# Nanobody mutations against a TrfB-related DNA-binding protein

Target, a TrfB-related DNA-binding protein from Bacillales: MGAVAIDVNANERKLEVMFPMDTKEGVETFLEHYTYLKELMYFSGDYDALIMVIDFEDAFDNCGLTVAERLIIQKVFIEDMKRVDIAKELGVTKQTVQNWSNRSIEKIAKYYKEVEESE

Starting nanobody, numbered sequentially along the chain: QVQLVESGGGLVQAGGSLRLSCAASGSTSSFYFMGWYRQAPGKQREVVATSFSEDLINYADSVKGRFTISRDNDKNTVDLQMNNLKPEDTADYYCRAMTESGRLSFSDYWGQGTQVTVSS

The two are predicted to dock like this:
Amino acid sequence: MGAVAIDVNANERKLEVMFPMDTKEGVETFLEHYTYLKELMYFSGDYDALIMVIDFEDAFDNCGLTVAERLIIQKVFIEDMKRVDIAKELGVTKQTVQNWSNRSIEKIAKYYKEVEESE
Amino acid sequence: QVQLVESGGGLVQAGGSLRLSCAASGSTSSFYFMGWYRQAPGKQREVVATSFSEDLINYADSVKGRFTISRDNDKNTVDLQMNNLKPEDTADYYCRAMTESGRLSFSDYWGQGTQVTVSS
Repeated sequence: MGAVAIDVNANERKLEVMFPMDTKEGVETFLEHYTYLKELMYFSGDYDALIMVIDFEDAFDNCGLTVAERLIIQKVFIEDMKRVDIAKELGVTKQTVQNWSNRSIEKIAKYYKEVEESE
Repeated sequence: QVQLVESGGGLVQAGGSLRLSCAASGSTSSFYFMGWYRQAPGKQREVVATSFSEDLINYADSVKGRFTISRDNDKNTVDLQMNNLKPEDTADYYCRAMTESGRLSFSDYWGQGTQVTVSS
């Protein structure tokens, strides 16, 4: 609820513009809305949301994330946990959680940038 | 169905040693996270030692140098060697394991616990 609200029903077809996935900020914003976008595609059959989710899931699977990086994405963005609470639960430092989060977002953004450059 | 079974708890005098073992059954998948937690009466559960994959091991400050976590990925087991035990180590000890159950989804398993009592 702290993220900027995205109106995916606006009269603009701009999901890809709203989430510039070749940047860290774009990836982070997309992850904050990932669950909502999946619900939108299931509930309304929104093809733009479907394509974006499928593209993201391919990137997630293929950008070289470690298991720790995948776990941190789940805890931060799906479980909506604070980094300090994740650190306490897993027995690691808050800085370690932040490093895993940053590296995961960077790897995803790099994957999208490399796909763009190979066109 | 995945089940975690702890063993090796018991009563020991201060300064003694115990080895806890935890075995995961019902799955052939790799567990990328395995760890030991403990809960003393009236206190919240706390981390003791964790192992991410094979290479990243962490210990609570209160047990560093005394406890050693080790794992056997072929048998899906994780052990905790506890040396130089102190009365404040008295607690129920729980094994935890996580595996990936899907994209952005981890399955989280806990054992039922094994009691460790350290007498002075």

All structures and changes in binding described here are predictions, not measurements.

## 1. F33Y/N58L/F106G

In the starting nanobody, the first parent, F33 (CDR1) rests on target L90, N58 (CDR2) on target G91 and V92, and F106 (CDR3) on target V67, R70, L71 and Q74. With the parent as baseline, these mutations sharply lower predicted affinity. The mutant cannot be placed reliably on the target. Losing the ring at 106 may contribute, but no mutation is isolated.

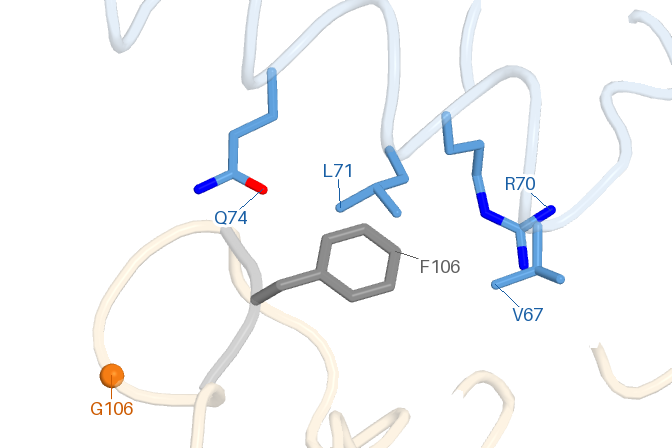
F106G overlaid on the parent's pose near target V67, R70, L71 and Q74, with the old side chain gray, the new one orange and target residues blue. Here and below, any dashes link polar atoms that lie close in one sampled model; some don't hold up in repeat predictions, and the text doesn't count them.

## 2. S105P

S105 in CDR3 only grazes target Q74. Carrying S105P, the binder is predicted to bind far less readily. No dependable pose emerges. Since serine makes so little contact, the likely cause is the backbone: proline removes an amide hydrogen and restricts the loop's shape.

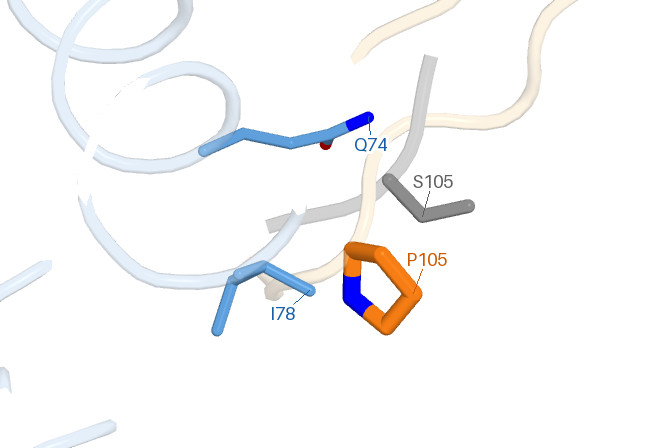
S105P beside target Q74 and I78.

## 3. N58L/E100F/F106S

Binder N58 touches target G91 and V92, E100 (CDR3) forms a salt bridge with target R70, and F106 covers the patch around target L71. The mutant's modelled complex is about as tight as the parent's, and the parent stays. L58 keeps target V92, F100 lies against target V67 and R70, and S106 hydrogen-bonds to target Q74. The new ring and hydrogen bonds may offset the lost ring and salt bridge.

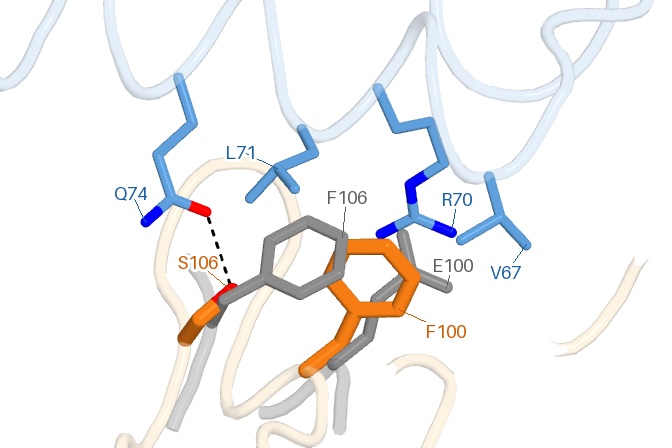
F106S and E100F with target V67, R70, L71 and Q74.

## 4. L56N/T99V/R103T

L56 (CDR2) leans on target W100, while T99 (CDR3) has no lasting contact. R103 (CDR3) lies against target E57 and F60 and forms salt bridges with target E57 and D61. The predicted effect on binding is favorable, and this mutant becomes the parent. N56 still meets target W100, and V99 stays free. T103 keeps the packing and hydrogen-bonds to target D61. A short polar side chain may be cheaper to immobilize than arginine, though the credit cannot be divided.

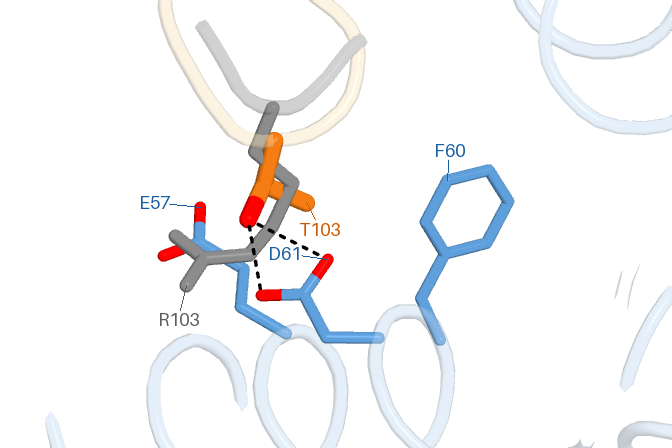
R103T with target E57, F60 and D61.

## 5. N56H/R96Q/E100I

Binder N56 touches target W100. R96 (CDR3) pairs with target E89, close to the like charge of target K75, and E100 pairs with target R70. The prediction classes this mutant as strongly affinity-reducing. Its placement is uncertain, so removing both salt bridges at once is only a possible explanation.

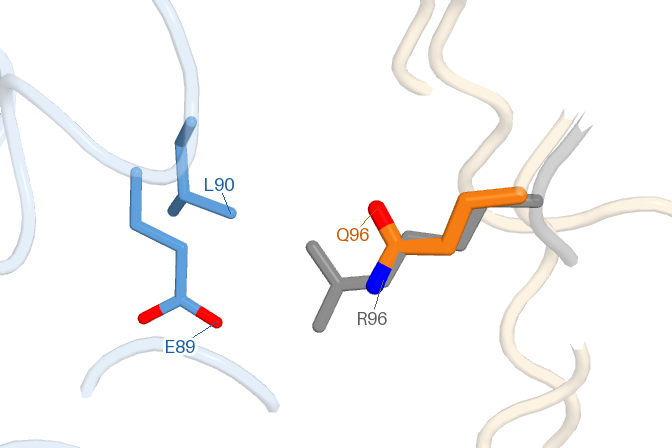
R96Q near target E89 and L90.

## 6. T50V/E100R/L104P

T50 (CDR2) hydrogen-bonds to the backbone of target L90, and E100 pairs with target R70. L104 (CDR3) fills a pocket lined by target Y34, F56, F60, I73, Q74 and I78. With these mutations in place, the target is predicted to be engaged far worse than by the parent. No trustworthy complex results. Valine lacks the hydroxyl, arginine would face a like charge, and proline could both distort the loop and underfill the pocket.

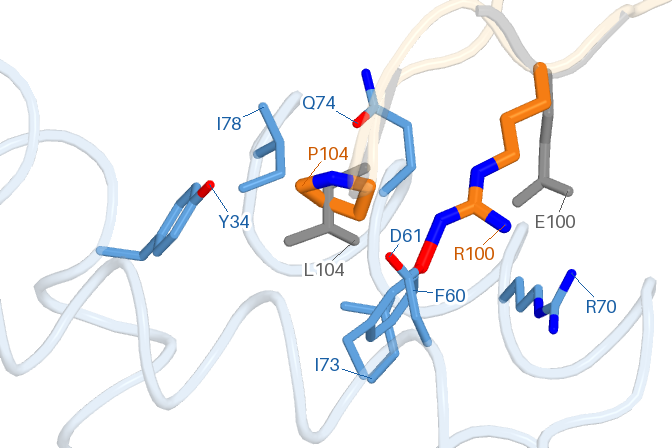
L104P and E100R with target Y34, F60, D61, R70, I73, Q74 and I78.

## 7. F33R/T50N/N56G

Binder F33 and T50 both meet target L90, and N56 meets target W100. Relative to the parent, the mutations lower predicted affinity. R33 and N50 hydrogen-bond to the backbone of target E89 and L90, respectively. However, G56 and binder F52 both lose target W100, and binder F106 loses its packing against target Q74. The polar contacts apparently do not repay the lost packing.

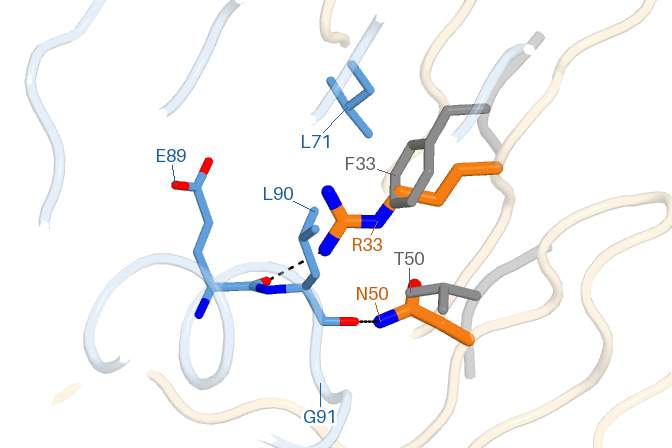
T50N and F33R with target L71, E89, L90 and G91.

## 8. Y32W/F52Y/L104I

Y32 (CDR1) touches target V67, F52 (CDR2) sits against target A68, L90 and W100, and L104 occupies the pocket. So mutated, the binder is expected to bind much less readily. W32 adds target L71 and I104 keeps leucine's partners, but Y52 loses target A68. Binder F33, N56 and T103 also lose contacts. A hydroxyl at 52 or altered branching at 104 may unsettle the fit.

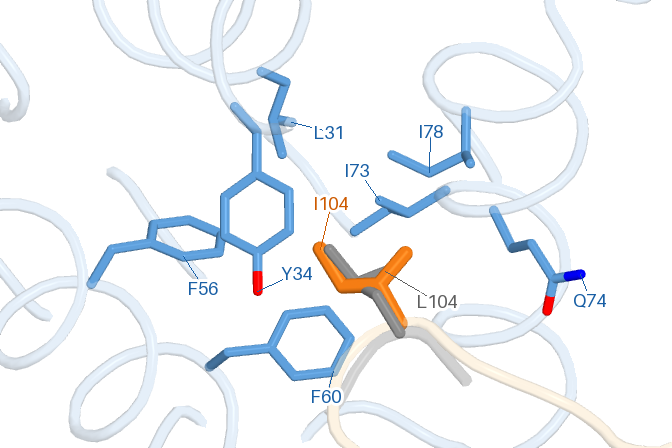
L104I among target L31, Y34, F56, F60, I73, Q74 and I78.

## 9. F52W/L104Y/F106K

Binder F52 lies between target A68, L90 and W100, L104 is in the pocket, and F106 contacts target R70, L71 and Q74. The predicted complex is far looser than the parent's. Its geometry is unresolved. Larger rings may crowd the sites at 52 and 104, and lysine would bring positive charge near target R70.

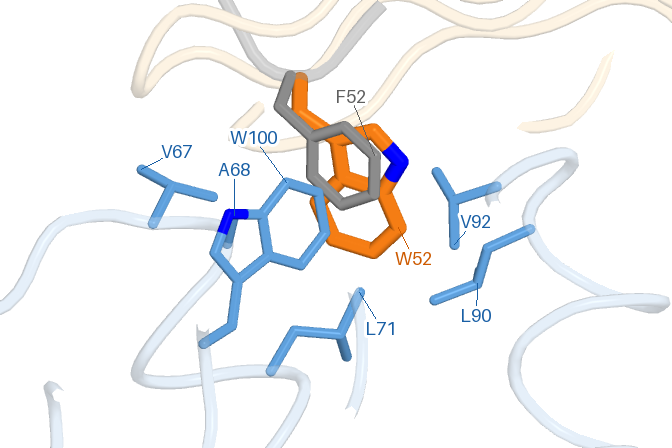
F52W overlaid on the parent's pose, with target V67, A68, L71, L90, V92 and W100.

## 10. S107D

S107 in CDR3 has no persistent target contact. The computed effect of S107D on binding is neutral, so it is not kept. Aspartate finds no partner either, which probably explains why the added charge matters little.

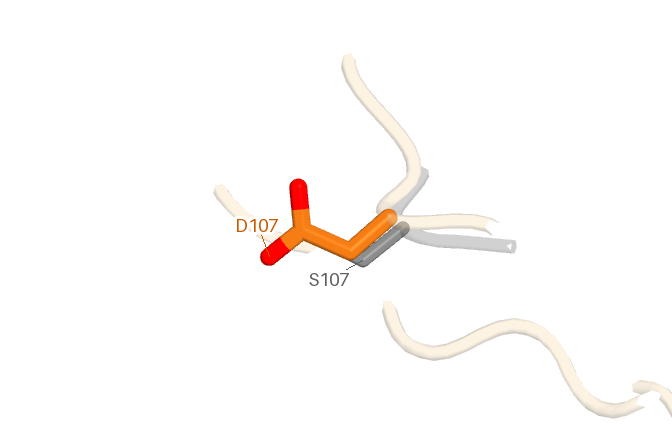
S107D, with no target residue close enough to draw.

## 11. F33W/E100Y/F106W

Binder F33 touches target L90, E100 pairs with target R70, and F106 lies along target R70, L71 and Q74. This mutant is classed as affinity-reducing in the prediction. W33 adds target L71, and Y100 hydrogen-bonds to target D61 and R70. W106 keeps the packing but loses a backbone hydrogen bond to target Q74. That loss, the missing salt bridge or the combined bulk may outweigh the gains.

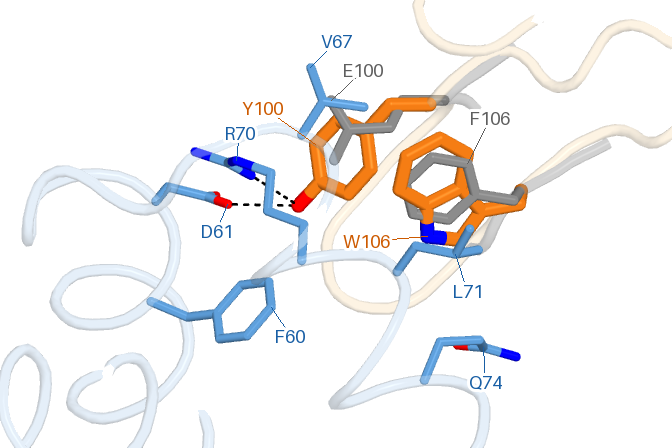
F106W and E100Y with target F60, D61, V67, R70, L71 and Q74.

## 12. F52W/E100I/L104R

Binder F52 contacts target A68, L90 and W100, E100 pairs with target R70, and L104 fills the pocket. With these replaced, modelled engagement is much worse than the parent's. The binder has no well-defined position. Burying arginine in a largely nonpolar pocket is a plausible cause, although F52W and E100I have each appeared in another poor mutant.

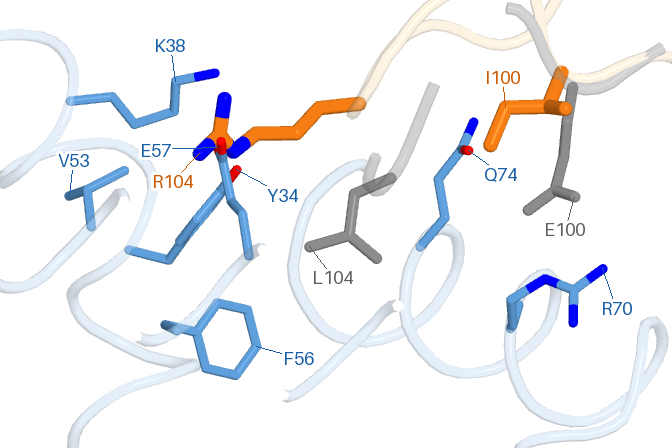
L104R and E100I overlaid on the parent's pose, with target Y34, K38, V53, F56, E57, R70 and Q74.

## 13. S29F/F33V/F106Y

S29 (CDR1) makes no steady contact, F33 rests on target L90, and F106 meets target R70, L71 and Q74. Against the parent, these mutations raise predicted affinity, and they are carried forward. F29 remains free, and V33 just brushes target V67. Y106 lies against target L71, Q74 and E79 and hydrogen-bonds to target K75 and E79. A ring with a polar tip seems suited to this mixed surface, though its share of the gain is not isolated.

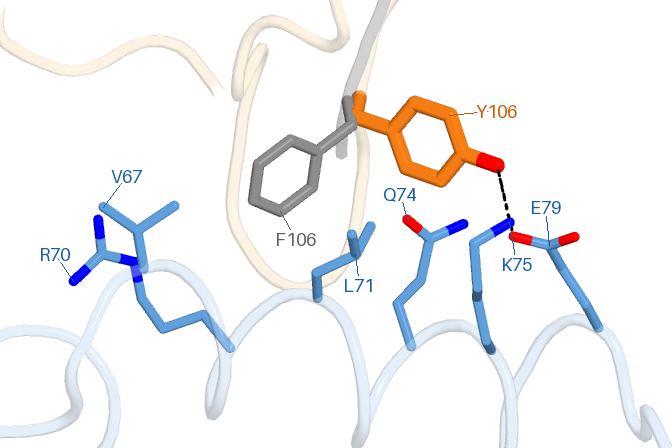
F106Y with target V67, R70, L71, Q74, K75 and E79.

## 14. R96A/L104M/S105G

Binder R96 pairs with target E89 near target K75, L104 fills the pocket, and S105 grazes target Q74. The mutant is predicted to bind about as before, and the parent stays. A96 makes no contact, M104 keeps leucine's partners, and the G105 backbone hydrogen-bonds to target Q74. Binder M98 gains target E89 and L90. Flexible methionine probably adapts to the pocket, while removing R96 may shed a repulsion along with the salt bridge.

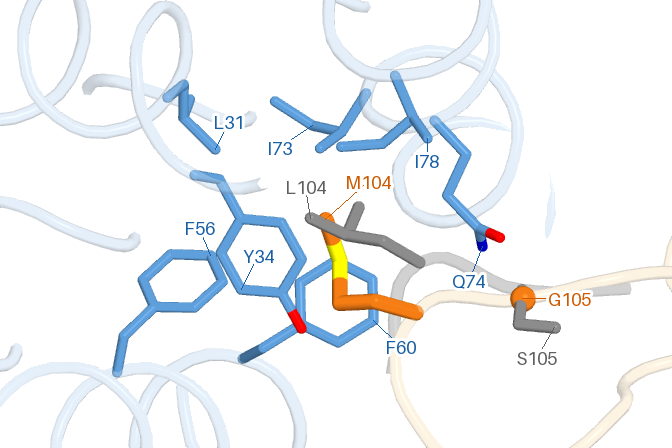
L104M and S105G with target L31, Y34, F56, F60, I73, Q74 and I78.

## 15. Y106D

Binder Y106 contacts target L71, Q74, K75 and E79. The modelled complex with Y106D is looser than the parent's. D106 retains only target Q74. Aspartate probably suffers from leaving target L71 uncovered and bringing negative charge toward target E79. Size alone may not explain it, since serine was tolerated alongside E100F.

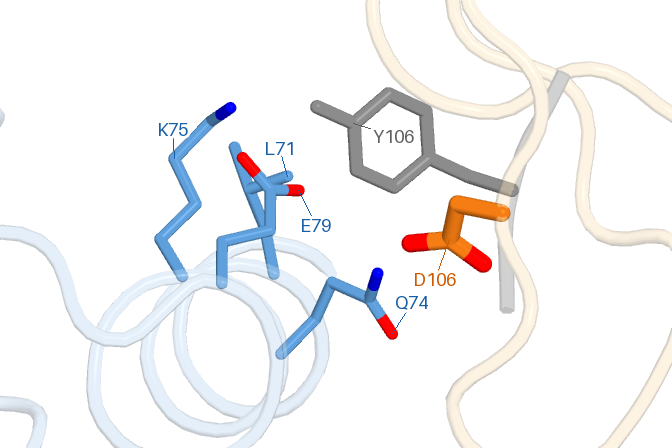
Y106D with target L71, Q74, K75 and E79.

## 16. T50L

Binder T50 touches target L90 and hydrogen-bonds to its backbone. The predicted effect of T50L is neutral, and threonine stays. L50 loses the hydrogen bond but still touches target L90, which framework V47 now reaches too. Nonpolar contact seems able to substitute for the bond.

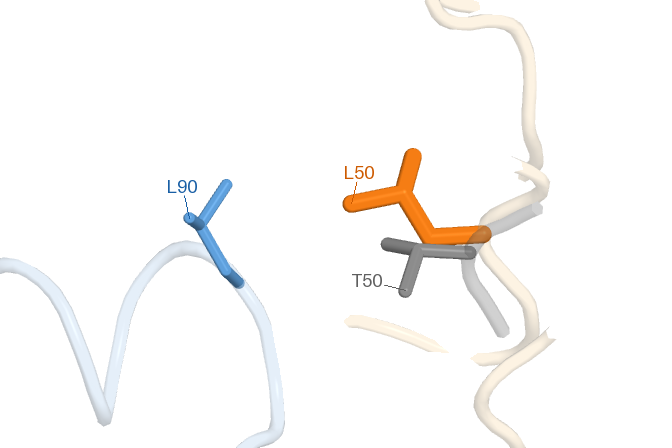
T50L against target L90.

## 17. Y32W

In the current parent, Y32 has no lasting target contact. The prediction classes Y32W as affinity-enhancing, and this mutant becomes the parent. W32 has no steady contact either. Binder V47 and M98 gain target L90 and F52 gains target V92, while Y106 loses its hydrogen bonds to target K75 and E79. The benefit may come indirectly through loop positioning, but the contacts do not settle it. The result also suggests that mutant 8 suffered from its other mutations, although its parent differed.

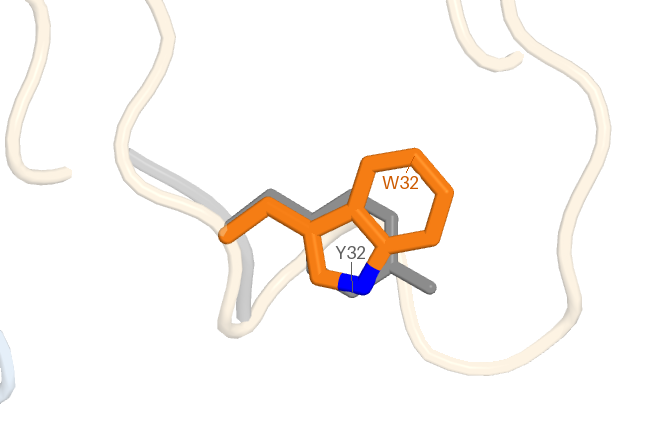
Y32W, with no target residue near enough to show.

## 18. E54R/E100R/T103R

E54 (CDR2) has no steady partner, E100 pairs with target R70, and T103 touches target E57 and F60. With these arginines in place, the target is predicted to be engaged far worse. R54 stays free. R100 and R103 both form salt bridges with target D61, but R100 sits close to target R70, and binder L104 loses target I73 and Q74. Repulsion and a poorly seated leucine probably outweigh the new pairings.

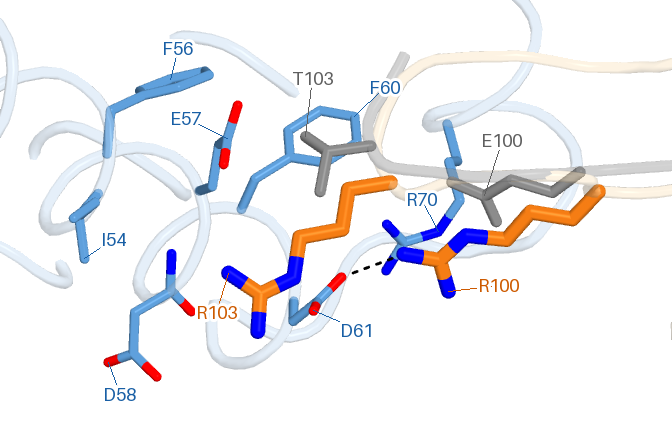
T103R and E100R with target I54, F56, E57, D58, F60, D61 and R70.

## The final design

The best design is mutant 17, which carries S29F/Y32W/F33V/L56N/T99V/R103T/F106Y. It is predicted to bind far better than the starting nanobody, with a confidently modelled interface.

Final sequence: QVQLVESGGGLVQAGGSLRLSCAASGSTFSFWVMGWYRQAPGKQREVVATSFSEDNINYADSVKGRFTISRDNDKNTVDLQMNNLKPEDTADYYCRAMVESGTLSYSDYWGQGTQVTVSS

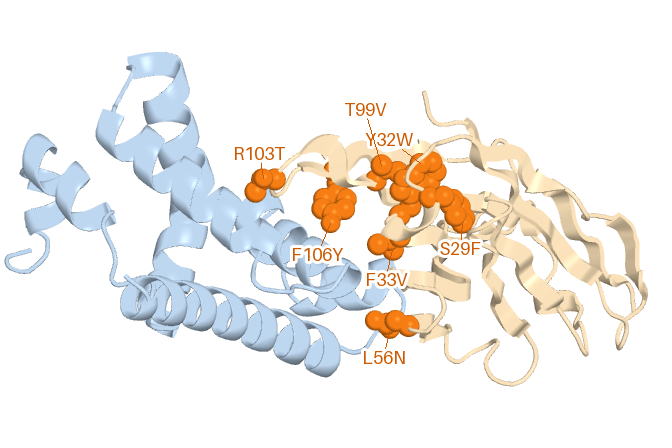
The final complex, with the target pale blue, the binder pale orange and side chains that differ from the start as orange spheres.

## What this target wants

The predictions favor a flexible or leucine-shaped nonpolar side chain at binder 104, in the pocket of target Y34, F56, F60, I73, Q74 and I78. Methionine is tolerated, while proline, isoleucine, tyrosine and arginine appear only in much poorer mutants, always with other mutations. At binder 106 they favor tyrosine over target L71 and Q74, with its hydrogen bonding varying between models.

Around target L90 and W100, they favor phenylalanine at binder 52, as every mutant with a larger ring fares badly. Framework Y37 hydrogen-bonds to the backbone of target E89, and binder 50 accepts threonine or leucine. Tryptophan at 32 helps without touching the target, and threonine suffices at 103 beside target E57 and F60.

The salt bridges from binder E100 to target R70 and from binder R96 to target E89 persist, though each can be traded away in a neutral mutant. The clearest things to avoid are proline at 105 and aspartate at 106, each tested alone. Arginine at 100, facing target R70, also looks unfavorable.